Designing a minibinder against an anti-sigma factor antagonist

How does a small helical protein hold on to a surface that is oily in some places and charged in others? It has to cover the nonpolar side chains without taking water from polar groups and giving them nothing in return. That was the problem posed by a largely helical site on an anti-sigma factor antagonist from Candidatus Marinimicrobia. Every structure and outcome here was predicted by computer, and none was tested in the laboratory.

The target sequence: MNIVEKDEIATLHVGGYLDAHTASKFESKIQELIQSEKYNIILNFANLEYISSAGLGVIMGNIEDIRNHDGDIKLTEMSDKIYRVFDLVGFPSLYEIYKTQEETESSFGSKS

The starting binder, of 84 residues: NSELEEDIKLAKKLIEDFSELKEEYKKELKNAEKKLEKVKDDSGEDAIKLIKKVKRLKRYIKFAKEIIEYLEEKLKELEEEESQ

Predicted starting complex, target first:
Amino acid sequence: MNIVEKDEIATLHVGGYLDAHTASKFESKIQELIQSEKYNIILNFANLEYISSAGLGVIMGNIEDIRNHDGDIKLTEMSDKIYRVFDLVGFPSLYEIYKTQEETESSFGSKS
Amino acid sequence: NSELEEDIKLAKKLIEDFSELKEEYKKELKNAEKKLEKVKDDSGEDAIKLIKKVKRLKRYIKFAKEIIEYLEEKLKELEEEESQ
Repeated sequence: MNIVEKDEIATLHVGGYLDAHTASKFESKIQELIQSEKYNIILNFANLEYISSAGLGVIMGNIEDIRNHDGDIKLTEMSDKIYRVFDLVGFPSLYEIYKTQEETESSFGSKS
Repeated sequence: NSELEEDIKLAKKLIEDFSELKEEYKKELKNAEKKLEKVKDDSGEDAIKLIKKVKRLKRYIKFAKEIIEYLEEKLKELEEEESQ
């Protein structure tokens, strides 16, 4: 998991397995961004192979705080397998999901 | 075997996973609350971290409950579609 910052946008690249074993590290990265006042967050799932309830819970547990600071968590680069998990739990009606990193970055720029 | 059957299996697995996670968080919450009770009058760094942990765990338990309820309703819809 690594953070790439560009133009007031922080992208967290999440790969491999996001499960109960790794969820605490995932949350720590999001909390680090919040503490650094980085509220425009992209989760890039291009290399994500698996996500569990623990991973989903971290996203849901932190989004309200971020949105209260006029920010957002946006999701991108999902495989079809990963998207089906998010779709089934109802994320598309609650979160912005884009196909590509570039689209997601552009979405922050058109907020006004 | 269809995409619908796969979604039903996934919904059931997610309900089970969130239910197990919720119970784990409840156990952690009870432990954190007991520790906090012992150091509540201490304004030290450890007490502040425990307060934040308790609030975070309560939030996670709330979201797990909401997701389970949503998934149970979604599963019901999917099973009705399968039987048509």

The binder met the site with two helices. The first ran from the target's R84 and L88 toward its S53 and A54. The second reached from the target's E27, across its M60 and G61, to its L88 and V89. Each trial was made on the running best, initially this starting design.

The first trial, K13Y on the first helix, made predicted binding stronger. The lysine had only grazed the target's Y50, whereas the tyrosine formed a hydrogen bond with it. One turn along, the binder's D17 gained hydrogen bonding and close contact with the target's S53, so the benefit may have extended beyond the swapped residue. The swap was carried forward.

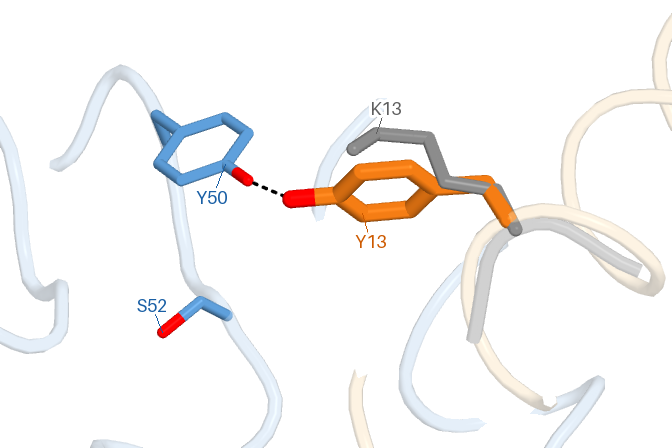
K13Y beside the target's Y50 and S52, with the old side chain in gray, the new one in orange and target residues in blue. The close-ups each come from a single predicted structure, whose polar contacts are dashed; the text counts only contacts that most of the models share.

The second trial combined D7H, F18Y and R56Y, and the result was a large predicted loss. Histidine gave up the salt bridge from position 7 to the target's R84, and tyrosine at 56 rested against the target's E27 where arginine had paired with its charge. The ring at 18 kept the same neighbours, while the binder's Y60 moved its hydrogen bond from the target's E27 to the backbone of the target's S53. The lost charge pairs were plausible causes, though no swap was isolated.

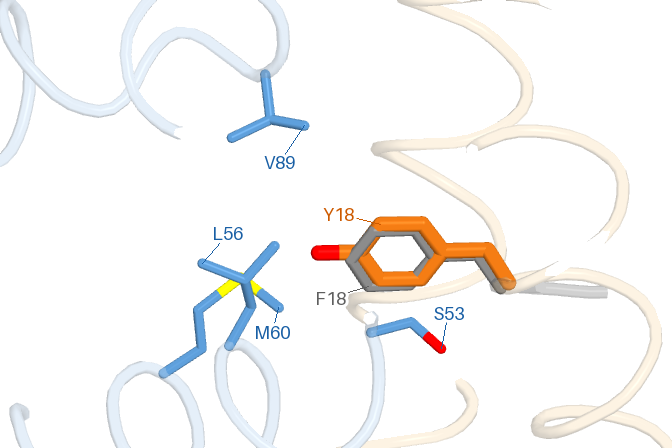
F18Y with the target's S53, L56, M60 and V89.

With K74F, on the second helix, predicted affinity decreased. Lysine and phenylalanine both lay against the target's L88, so the contacts did not explain the difference. Lysine has a long hydrocarbon stem that can already cover a leucine, and a more hydrophobic replacement need not improve on it.

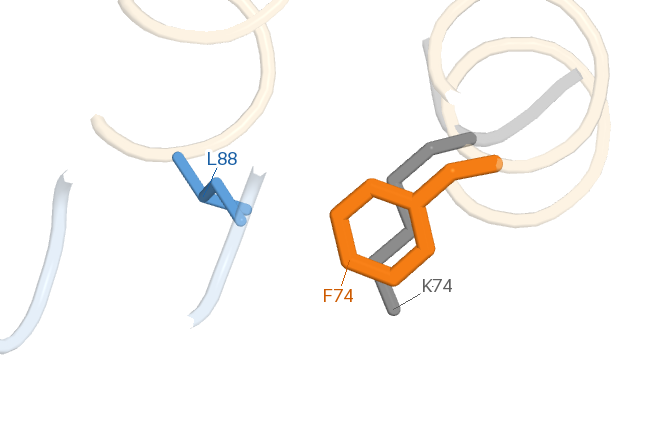
K74F next to the target's L88.

The swap A11W, on the first helix, was far inferior by the score. Tryptophan touched the target's L88, as alanine had, but the binder's L10 and L14 lost contact with the target's V85, and the binder's L71 came away from the target's L88. The bulky ring probably held its neighbours off this nonpolar patch.

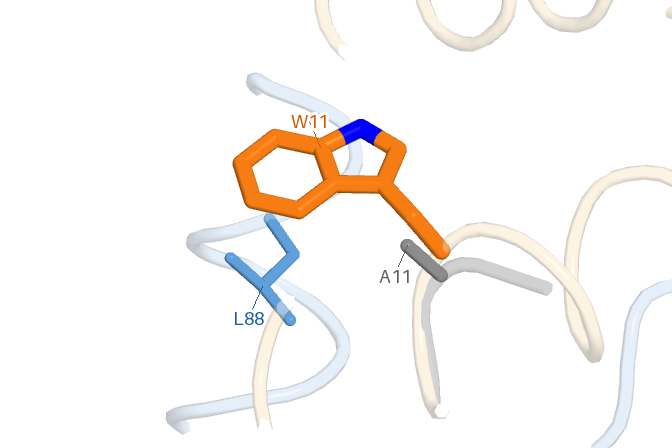
A11W and the target's L88.

Next came E3K, L10Y and L21F together, and predicted binding was much weaker. Lysine at 3 put a positive charge near the target's positive R84. Leucine at 10 had covered the target's V85 and L88, but tyrosine kept only the latter, while phenylalanine at 21 met the same residues as leucine. Repulsion and poorer packing could both have contributed. The running best still carried K13Y alone.

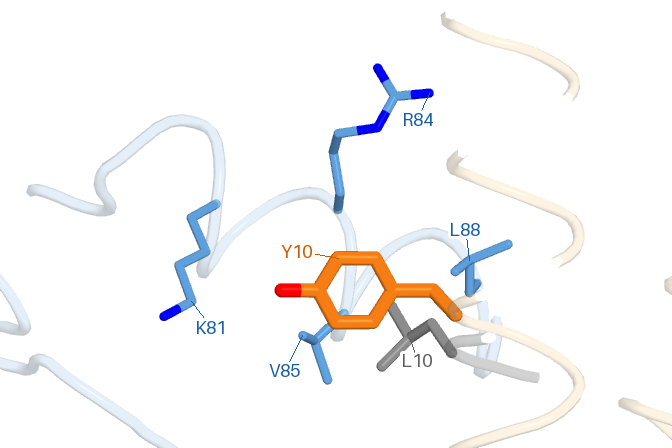
L10Y among the target's K81, R84, V85 and L88.

The sixth trial, L21Q with R56L and I67M, brought a predicted gain. Glutamine at 21 stayed against the target's A54 but left its S53. Leucine at 56 surrendered the salt bridge to the target's E27, which showed that a design could improve without that pair. Methionine at 67 retained isoleucine's contact with the target's M60 and also reached its V89, and the binder's Y60 picked up the target's V58. Better nonpolar coverage may have outweighed what was lost, but the credit belonged to the set, and all three swaps were kept.

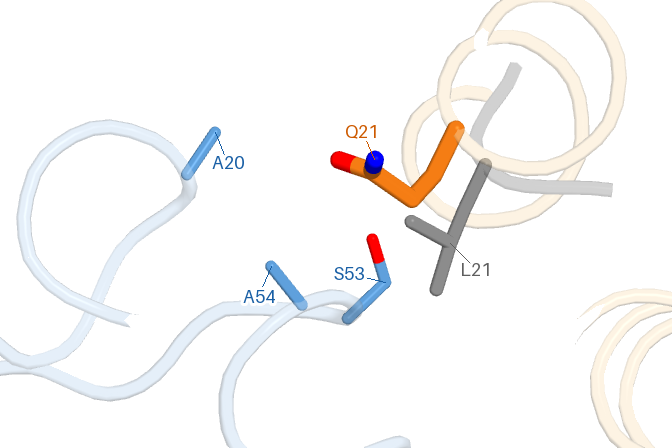
L21Q near the target's A20, S53 and A54.

When D7Y and R59Q were made together, predicted affinity decreased sharply. Tyrosine at 7 lay along the target's R84 and hydrogen bonded to its D87, but the salt bridge was gone. Arginine at 59 had bonded to the backbone of the target's G61 and paired with its D65, whereas glutamine found no lasting partner. The new neutral contacts apparently could not make up for the losses on both helices.

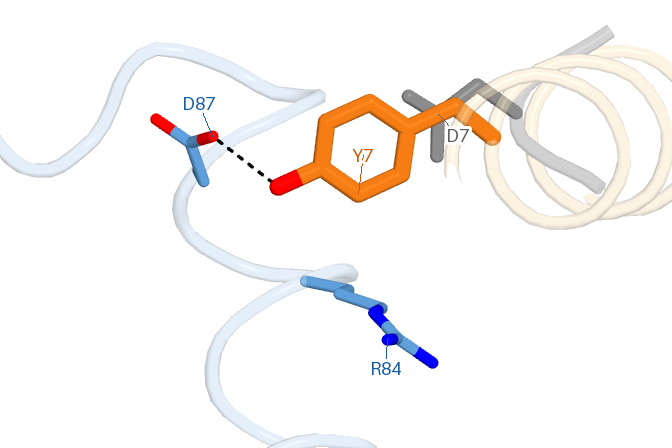
D7Y with the target's R84 and D87.

The swap A11M left predicted binding about the same and was not kept. Methionine settled against the target's L88, which alanine now only brushed. However, the binder's L10 left the target's V85, and the binder's E3 and K74 also lost interactions. A flexible chain seemed easier to accommodate here than tryptophan, but it merely traded contacts.

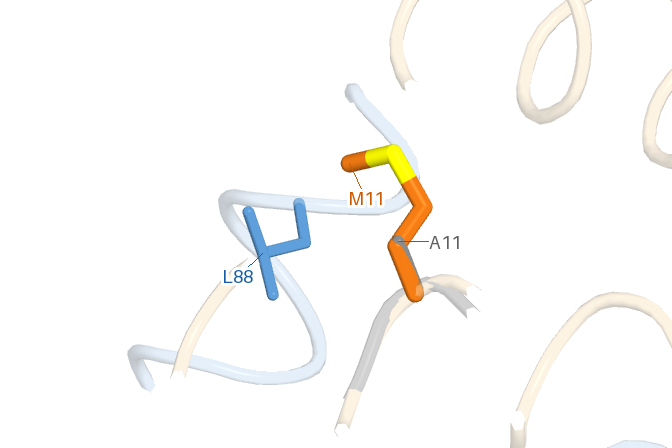
A11M beside the target's L88.

The ninth trial, M67F, was inferior by the score. Phenylalanine kept methionine's contacts with the target's M60 and V89 and added the target's F91, so the contacts alone did not account for the loss. Perhaps a rigid ring fitted this patch less comfortably than a chain that could bend. Reaching more of the target was no guarantee of improvement.

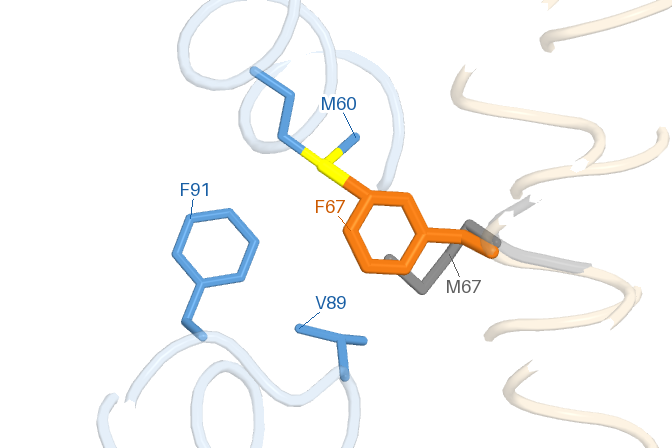
M67F with the target's M60, V89 and F91.

Pairing A11Y with R59H produced a large predicted loss. Tyrosine at 11 leaned on the target's L88, and again the binder's L10 lost the target's V85. The binder's E3 and E6 also lost their bonds to the target's R84. Histidine at 59, shorter than arginine and usually neutral, only skimmed the target's G61 and made no bridge to its D65. Either swap could have done the damage.

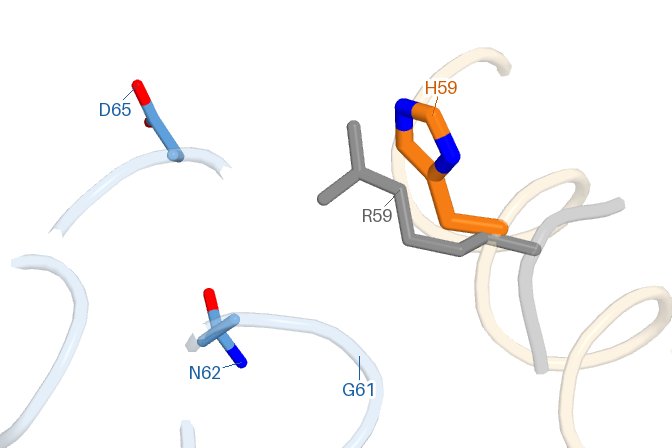
R59H near the target's G61, N62 and D65.

With K52N, on the second helix, predicted affinity increased. Lysine had made only glancing contact with the target's Q35, while asparagine formed a hydrogen bond to its Q31. Amides suit each other because each can both donate and accept. Nearby, the binder's K55 gained a salt bridge to the target's D65 and the binder's L56 closed against the target's Q31, suggesting that this whole stretch of helix sat better. This became the running best.

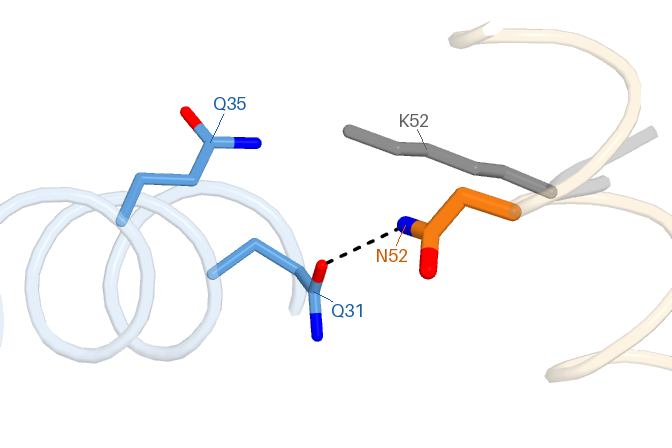
K52N with the target's Q31 and Q35.

The twelfth trial, L14V with D17H and F63W, was far inferior by the score. The binder could no longer be placed reliably on the target, so there were no new contacts to interpret. Beforehand, its L14 had lightly touched the nonpolar patch around the target's V85, its D17 had hydrogen bonded to the side chain and backbone of the target's S53, and its F63 had covered the target's M60 and G61. Disrupting the serine's bonds or crowding the glycine were possible causes, but only guesses.

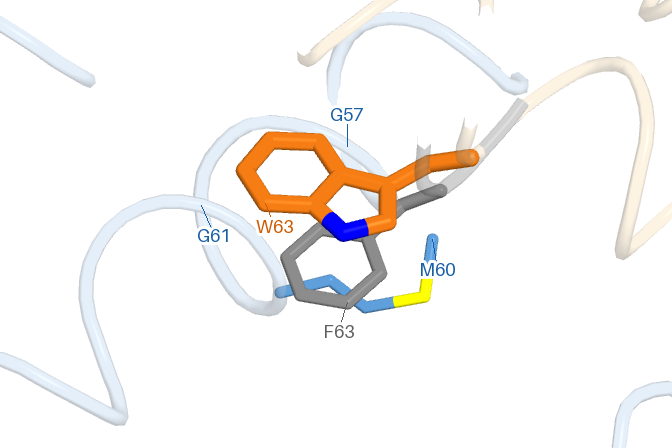
F63W and the target's G57, M60 and G61.

The swap D7Q left predicted affinity essentially unchanged and was set aside. Glutamine lost the salt bridge to the target's R84 and only brushed its L88, and the binder's E3 also let go of that arginine. The bridge was therefore dispensable in this design, a reason for caution in blaming it for the earlier combined losses. Those could have come from placing a ring at 7 or from the accompanying swaps.

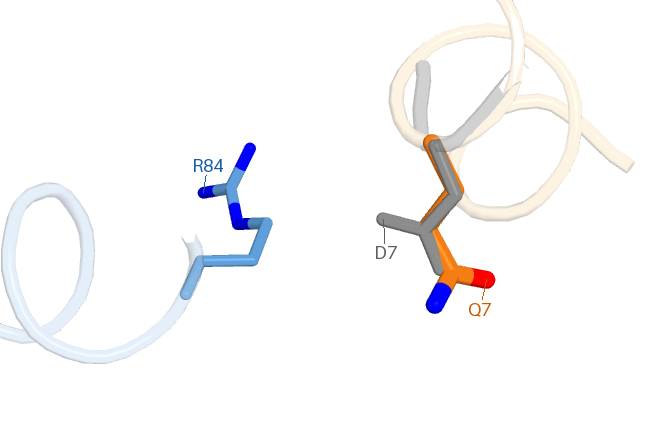
D7Q beside the target's R84.

The combination of K55R and F63N was superior by the score. Arginine at 55 preserved lysine's salt bridge to the target's D65. At 63, a ring lying over the target's M60 and G61 gave way to an amide that hydrogen bonded to the backbone of that methionine. Glycine leaves the nearby backbone exposed, which may have suited a small polar partner, although the arginine could also have helped. Both swaps were carried forward.

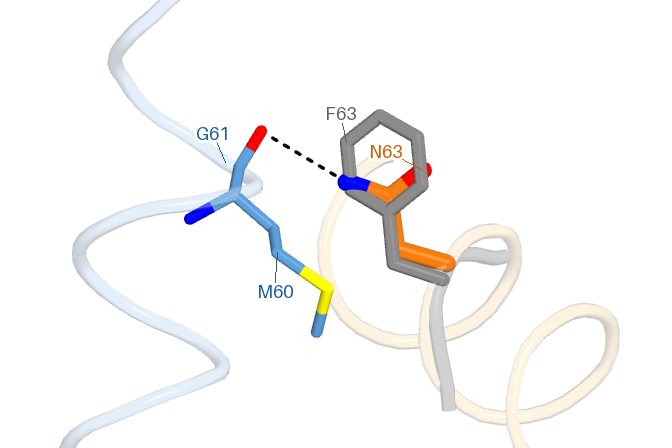
F63N with the target's M60 and G61.

The charge reversal E3R gave no appreciable predicted gain or loss and was not kept. A backbone hydrogen bond from position 3 to the target's R84 disappeared, and the two arginines lay against each other despite their like charges. A positive residue was thus tolerated here, which weakened the case for repulsion as the cause of the loss in the fifth trial.

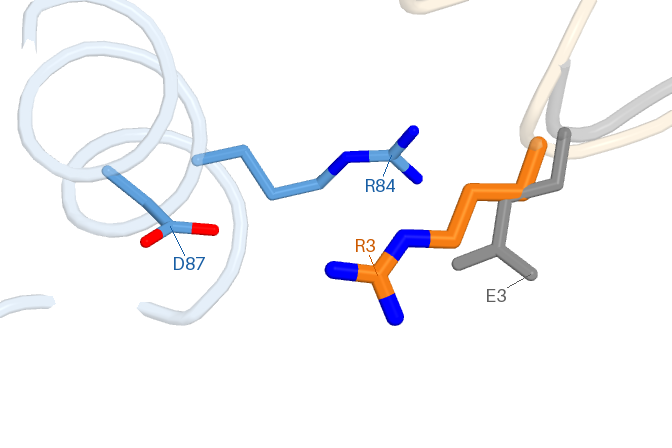
E3R near the target's R84 and D87.

After R59I, predicted binding was about level with the running best, which kept its arginine. Isoleucine stayed against the target's G61 but lost the backbone hydrogen bond and the salt bridges to the target's E64 and D65. Glutamine and histidine had both lost close contact with that glycine, so covering it may have mattered more than charge. Those swaps, however, had been made alongside others and in an earlier design.

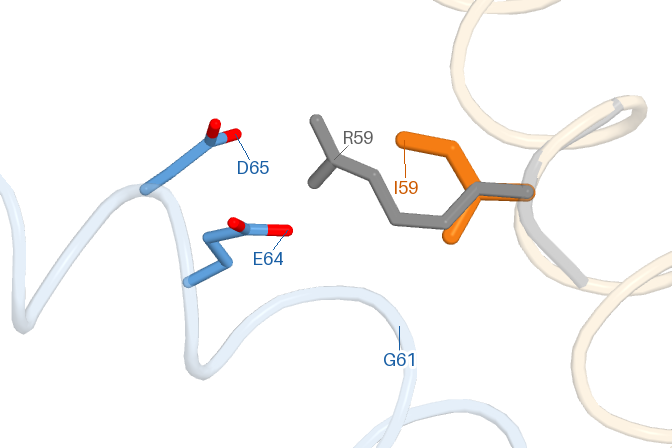
R59I with the target's G61, E64 and D65.

Together, A11T and L57R were about equal to the running best by the score, and neither was adopted. Threonine, like alanine, only grazed the target's L88. Arginine at 57 formed a salt bridge to the target's E27 where leucine had had no stable contact, but the binder's L10 lost the target's V85. The effects may have cancelled, or both may have been small.

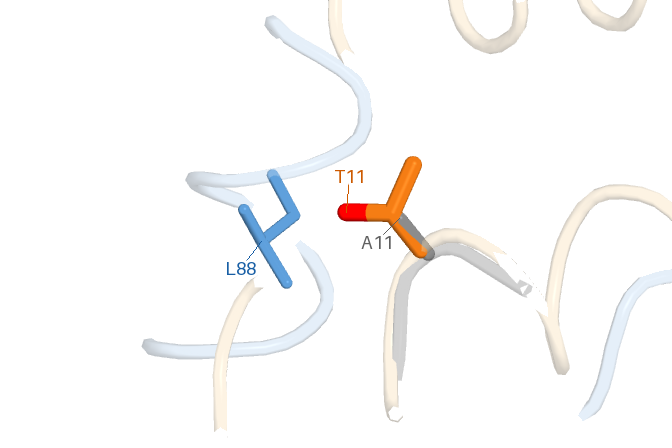
A11T next to the target's L88.

The best design overall came from the fourteenth trial. It carried K13Y, L21Q, K52N, K55R, R56L, F63N and I67M, its interface was modelled with confidence, and its predicted binding was far stronger than at the start.

Its sequence: NSELEEDIKLAKYLIEDFSEQKEEYKKELKNAEKKLEKVKDDSGEDAIKLINKVRLLKRYIKNAKEMIEYLEEKLKELEEEESQ

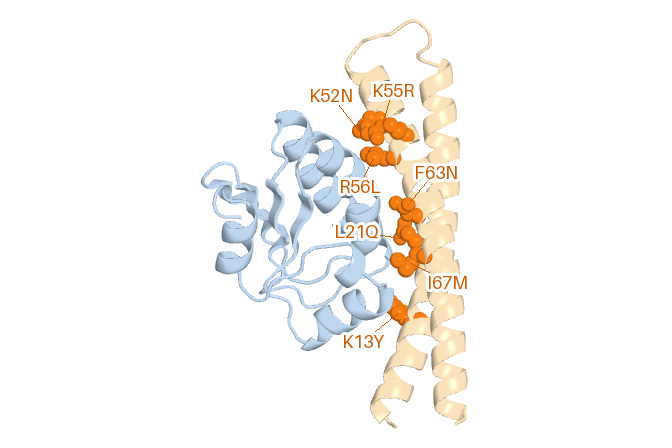
The whole final complex, with the target in pale blue, the binder in pale orange and the side chains that differ from the start as orange spheres.

So what did this target want from a binder? On the first helix, the predictions favored a tyrosine at 13 to hydrogen bond with the target's Y50, beside an aspartate at 17 engaging its S53. Nonpolar cover came from leucine at 10, over the target's V85 and L88, and phenylalanine at 18, over its L56 and M60. On the second helix, they favored a short amide at 52 for the target's Q31 and a flexible methionine at 67 spanning its M60 and V89. As a pair, they favored arginine at 55 for the target's D65 and asparagine at 63 for its backbone. The binder's Y60 and Y70 also carried contacts, though neither was varied.

The predictions argued against rings at binder positions 67 and 74, and for keeping position 11 small, since every larger residue tried there coincided with lost cover of the target's V85. Salt bridges from positions 7 and 59 could each be given up at little predicted cost, although position 59 seemed to need a side chain that stayed against the target's G61. Above all, they favored well-placed hydrogen bonds and side chains that fitted without displacing their neighbours over added aromatic bulk.